Interviewer: The target is bacterial serine acetyltransferase: MLLLDDLRAKQRLYSQYGDTCSLLKAIMADGTSANVLYRLQAALARWRLAPLALIPHWLNKSLNGCVIGVKAQFGPGFVLIHPVGVVINSSVRGGRNVWLESSVVIGDNRGGCPTLGDDVFIGSGAKVIGALHIGHGARVGANAVLLRDVPDGATAVGIPARVR

The starting nanobody, numbered sequentially, is: QVKLQESGGGLVQPGGSLRLSCASSVPITDFMFMGWYRQAPGKQRELVAGISYDDGTHYADSVKGRFTISRDDAKNTVFLQMNSLTTEDTAVYYCNAKGRLPGEFREYWGQGTQVTVSS

Predicted starting complex, target first:
Amino acid sequence: MLLLDDLRAKQRLYSQYGDTCSLLKAIMADGTSANVLYRLQAALARWRLAPLALIPHWLNKSLNGCVIGVKAQFGPGFVLIHPVGVVINSSVRGGRNVWLESSVVIGDNRGGCPTLGDDVFIGSGAKVIGALHIGHGARVGANAVLLRDVPDGATAVGIPARVR
Amino acid sequence: QVKLQESGGGLVQPGGSLRLSCASSVPITDFMFMGWYRQAPGKQRELVAGISYDDGTHYADSVKGRFTISRDDAKNTVFLQMNSLTTEDTAVYYCNAKGRLPGEFREYWGQGTQVTVSS
């Protein structure tokens, strides 16, 4: 179940040296309700119940300040570290273990919409815009404005973002 | 303090093999992603192989089929088995780990180990 995979990823995110994060702590952590509402909206859209998907969509916006397009797709281990100000276009496609900080915008422009590989971290306030690909294991720095592809394992920072 | 210590580098003839090890001072299951990067003189550092906390692996096209990344959680160690080496594989190899430790998303680098492939 995708939500359980997300919670397990959150447990690992919050584990510290020699310490473990319980499943209860992961459930109570910030952003978990937004993950739940996202997975519910995605399930409803997948079952061709798209009008009903608007309910968890509106709840996520109203309660968490989080706007995730009804058709956006992320693989297992999707984590909203802090959901406030996250805005994601419906055409966004991401792999496994995509971890987003607060105020992340992943949006299209007239040329298309981003794709993300596996094991991607996007820092707080980053803007990921247009037809570009973020490679496996890549990191996008806080407040970066990403307008070009990021190679596998690379870190992109700055405005406009450059690979480091 | 997170420390990554590489070992296993050295001089090898073309067609030979080496096994690199990266020992971590903290549990490697706490990292989102660990990888081996290489940097040849005058070139940018590139990801050679990566492994996620759930054992998903990724390889650069130039090393697919020749290199294998693996990990041993009990030993807190990540390995890179390098087979069929060529002179183009000559570089300093760095271990890298990415994760939110402690409480902030960070990345950590080892000191690097030299791999030289020459006849």

Designer: All structures and binding outcomes here are computed predictions, not measurements.

Interviewer: Does the Y53N/R100D variant retain, exceed or fall short of the starting design's binding?

Designer: It is predicted to fall far short. Originally, binder Y53 rests against target R12 and N97 and hydrogen-bonds to the latter, while binder R100 grazes target L13. The variant has no reliable pose, so either the lost ring or the reversed charge could be responsible. The start remains the baseline.

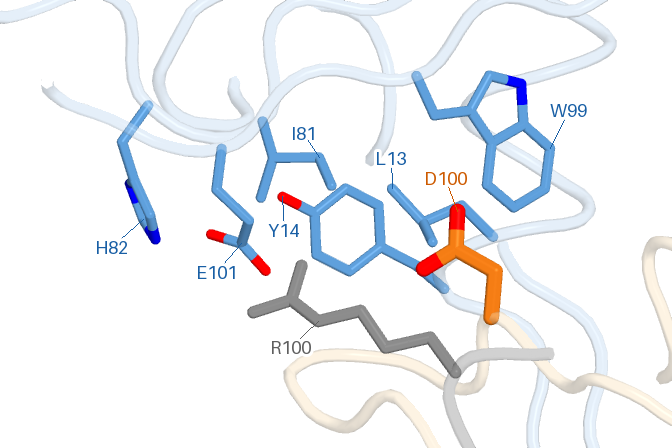
R100D is overlaid on the earlier pose near target L13 and E101, with the old side chain gray, the new one orange and target residues blue. Dashes in these pictures mark polar contacts in a single prediction; a bond that most other predictions lack is treated as absent in the text.

Interviewer: Is K98R/P102R/F105Y worse at binding than the baseline?

Designer: No, it's predicted to be better, and becomes the baseline. In CDR3, R98 hydrogen-bonds to the backbone of target G137 and G153, which lysine only brushes, perhaps because arginine spreads its donors more widely. Binder R102 gains a hydrogen bond to target Y17, and Y105 adds target W99 to its packing against F121 and R139. Binder D30 also engages target Q16 and Y17. No single mutation can take the credit.

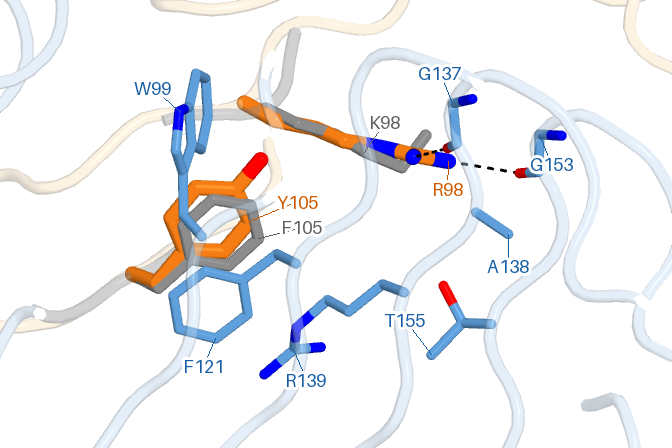
F105Y and K98R are shown with target W99, F121, G137, R139 and G153.

Interviewer: Does F33W/S52R/R98G hurt binding?

Designer: Yes, predicted binding suffers badly, with no dependable pose. Glycine cannot make R98's side-chain bonds to the target backbone. The other mutations add bulk where binder F33 and S52 sit by target D119, so crowding may contribute.

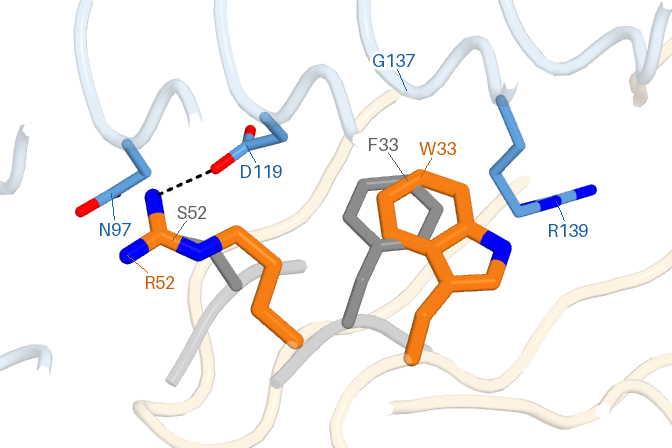
S52R and F33W are shown with target N97, D119 and G137.

Interviewer: With I28A/S52G/G103I, does the binder become less sticky?

Designer: Yes, far less sticky in the prediction. All three original residues touch the target only lightly, so the contacts don't explain it. Removing one glycine and adding another might alter the loop shapes.

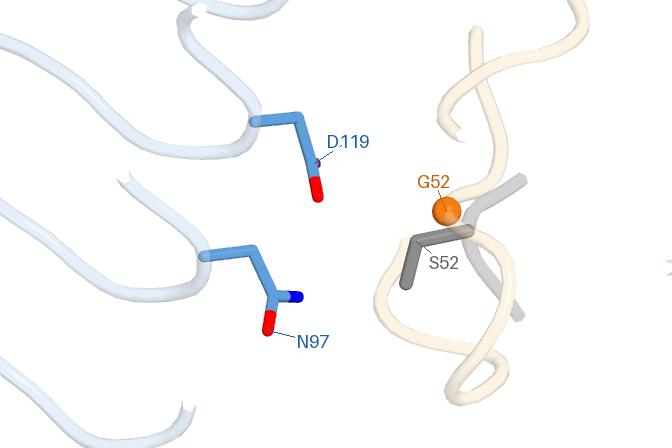
S52G is shown with target N97 and D119.

Interviewer: Will the target be bound less tightly after Y53L/R102P?

Designer: Yes, much less tightly as modelled, and no convincing pose emerges. In the baseline, CDR2's Y53 lies against target A9, R12, N97 and W99, a patch leucine probably covers poorly. Proline also removes the side chain that bonds to target Y17.

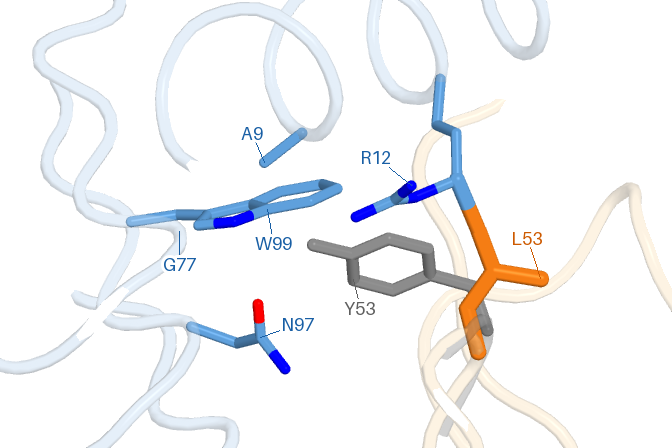
Y53L is shown with target A9, R12, N97 and W99.

Interviewer: Does Y53N/H58P/L101G match, exceed or fall short of the baseline?

Designer: Its predicted binding falls far short. Besides the Y53 ring, it gives up binder H58, which packs against target D118 and H136 and hydrogen-bonds to D119. Binder L101 only skims target Q16. Without a trustworthy pose, the cause stays open.

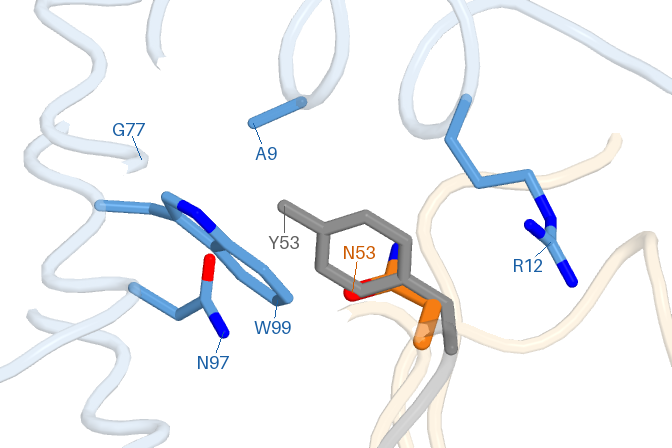
Y53N is overlaid on the earlier pose near target A9, R12, N97 and W99.

Interviewer: Is D30Y/S52R/R98K a worse binder than the baseline?

Designer: Yes, it's predicted to be far worse, with no settled placement. CDR1's D30 hydrogen-bonds to the backbone of target Y17 and G18, a job that suits a small carboxylate better than a bulky ring. Lysine may also forfeit R98's bonds, and arginine may crowd position 52.

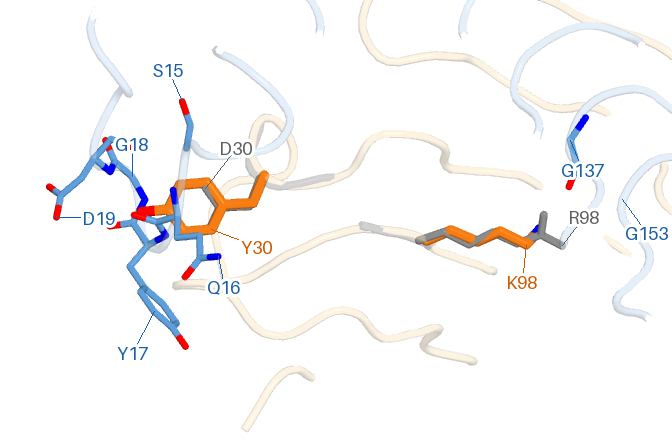
D30Y and R98K are overlaid on the earlier pose near target Y17, G18, G137 and G153.

Interviewer: Does Y53L/R102E/Y105F hurt binding?

Designer: Yes, it hurts predicted binding. Binder L53 keeps only target R12, losing the other packing and the bond to N97, while binder F105 loses target W99. Binder E102 still bonds to target Y17 and adds a backbone bond to Q16, so the losses at 53 and 105 seem the likelier cause.

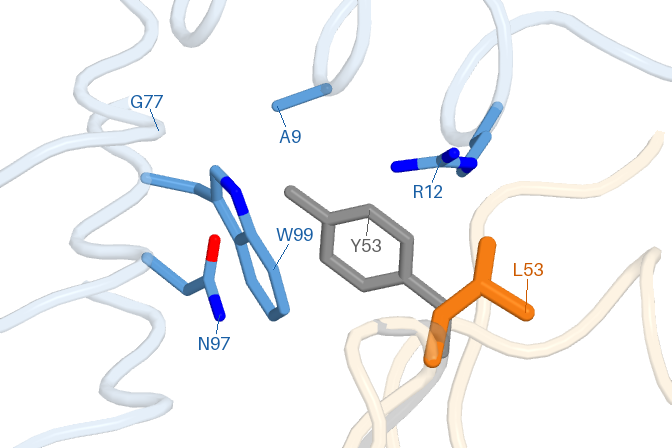
Y53L is shown beside target A9, R12, N97 and W99.

Interviewer: With M32K/R100Y, does the binder become less sticky toward the target?

Designer: No, it's predicted to become stickier, and this is the new baseline. In CDR1, methionine only packs, against target R12, L13 and W99. Lysine keeps W99 and hydrogen-bonds to the backbone of target N97, D119 and V120, whose carbonyls plausibly suit its charged tip.

In CDR3, Y100 keeps arginine's contact with target L13, trades Y14 for I81 and F121, and hydrogen-bonds to target E101 and, through backbone, Q16. A ring with a hydroxyl seems suited to this greasy patch with a polar edge. Binder S52 also gains bonds to target N97 and D119, and binder R98 to target T155, though binder Y53 and Y105 leave target W99. The two mutations' effects can't be separated.

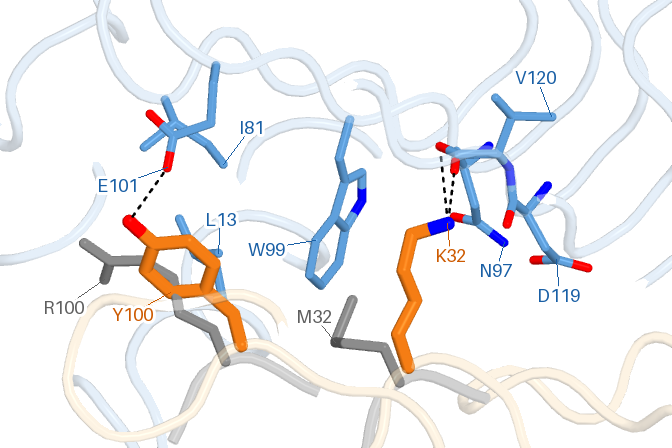
R100Y and M32K are shown with target L13, I81, N97, W99, E101, D119 and V120.

Interviewer: Will the target be held less tightly after K32R/Y53L?

Designer: Yes, a much looser hold is expected. Binder R32 reproduces lysine's contacts, but L53 again reaches only target R12. Binder S52 and T29 also lose their hydrogen bonds to the target. That points toward leucine, without clearing the larger arginine.

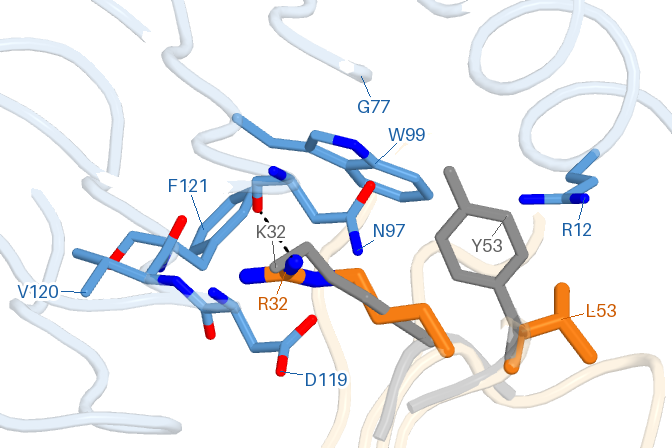
K32R and Y53L are shown with target R12, N97, W99, D119 and V120.

Interviewer: Does S52R/G56N/R102K retain, exceed or fall short of the baseline's binding?

Designer: It falls far short in the prediction and has no credible pose. Binder S52 now bonds to target N97 and D119, where arginine may not fit. Still, arginine at 52 always comes with other mutations, here beside target R96 and Y17.

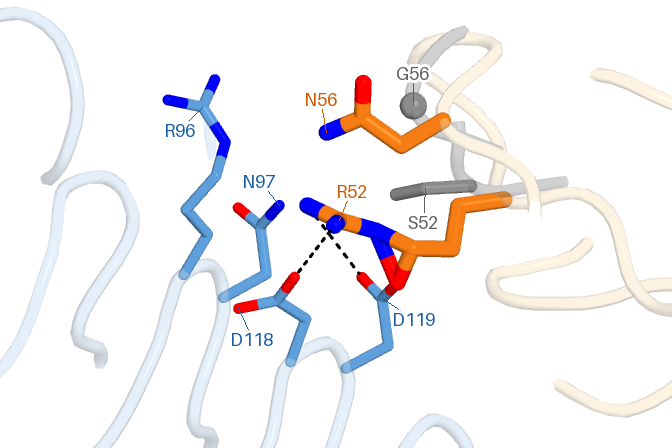
S52R and G56N are shown with target R96, N97, D118 and D119.

Interviewer: Is D30E/H58K worse at binding?

Designer: Yes, far worse as computed. Binder E30 keeps aspartate's bonds to the target backbone. Binder K58 retains target H136 but loses histidine's bonds to D118 and D119, and binder S52 loses its bonds too. Lysine looks attractive beside two aspartates, yet histidine's shape may matter more than charge.

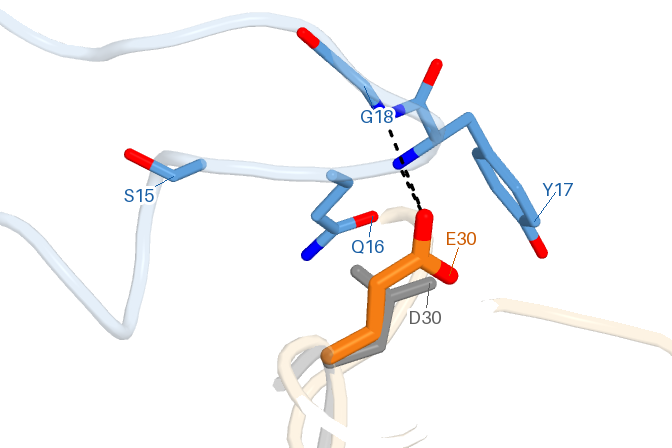
D30E is shown with target S15, Q16, Y17 and G18.

Interviewer: Does V26G/Y53F hurt binding?

Designer: No, predicted binding is essentially unchanged, so the baseline stays. Binder F53 loses the hydrogen bond to target N97 but packs against A9, R12, N97 and W99, suggesting that the ring matters more than the hydroxyl. Binder positions 26, 27 and 30 shed contacts with target Y17 at no evident net cost.

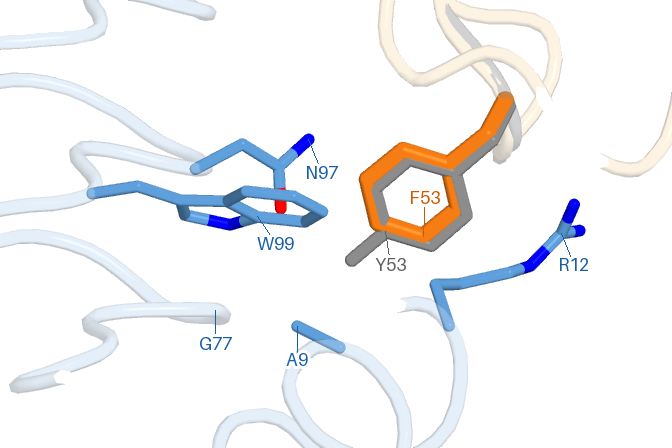
Y53F is shown with target A9, R12, N97 and W99.

Interviewer: Does K32N/Y100E make the binder less sticky?

Designer: Yes, it's modelled as far less sticky, with no clear pose. Asparagine is probably too short to reach the target backbone that lysine binds. Glutamate removes the ring and could be repelled by target E101.

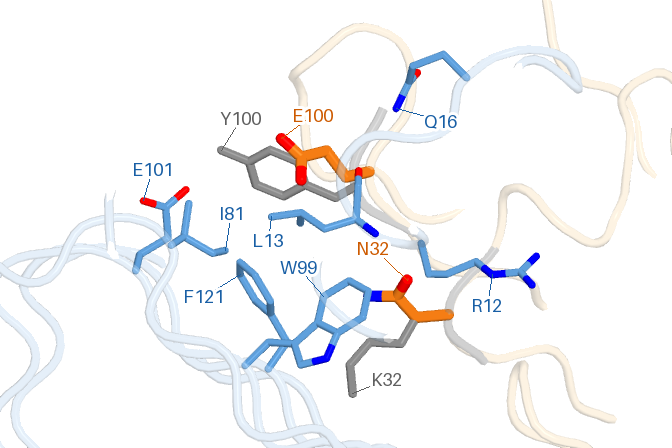
K32N and Y100E are overlaid on the earlier pose near target L13, I81, W99, E101 and F121.

Interviewer: Will the target be bound less tightly after K32L/S52T/H58K?

Designer: Yes, the predicted binding is far weaker and the placement uncertain. All three original residues hydrogen-bond to target D119, so the mutations may dismantle one shared network. Leucine's side chain, in particular, has no donor to offer.

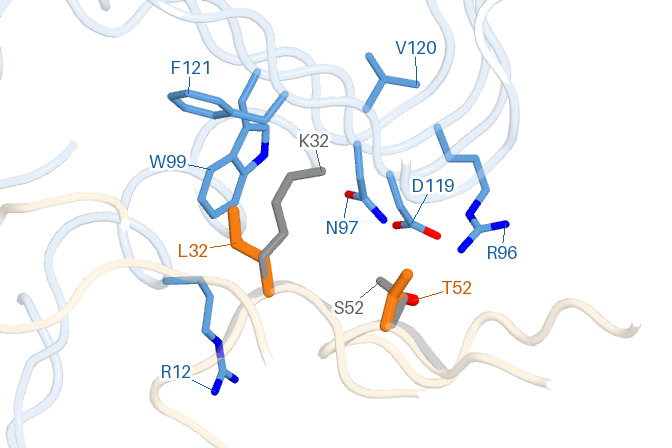
K32L and S52T are shown with target N97, W99, D119 and V120.

Interviewer: Which design is best overall?

Designer: The one carrying M32K/K98R/R100Y/P102R/F105Y. It has a confidently modelled interface and is predicted to bind far better than the start: QVKLQESGGGLVQPGGSLRLSCASSVPITDFKFMGWYRQAPGKQRELVAGISYDDGTHYADSVKGRFTISRDDAKNTVFLQMNSLTTEDTAVYYCNARGYLRGEYREYWGQGTQVTVSS

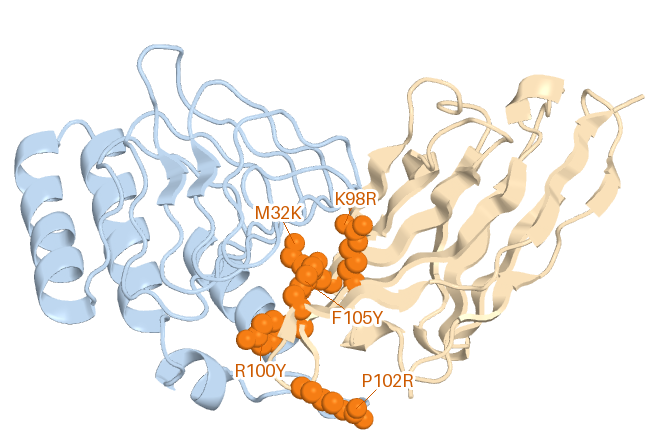
The final complex is shown with the target pale blue, the binder pale orange and the mutated side chains as orange spheres.

Interviewer: What does this target want from a binder?

Designer: The predictions favor side chains that bond to its exposed backbone: lysine at binder position 32, arginine at 98 and aspartate at 30. They favor aromatics at 53, against target A9, R12 and N97, and at 100 and 105, around target F121. A small serine at 52 and histidine at 58 suit the region around target D119, while arginine at 102 reaches target Y17. Binder D54 and E107 add salt bridges to target R96 and R139, though no round tests them.

The predictions disfavor variants that remove the ring at 53, enlarge 52, replace histidine at 58, put a shorter neutral residue at 32 or make 100 acidic. Because every round combines mutations, each of those preferences remains an inference.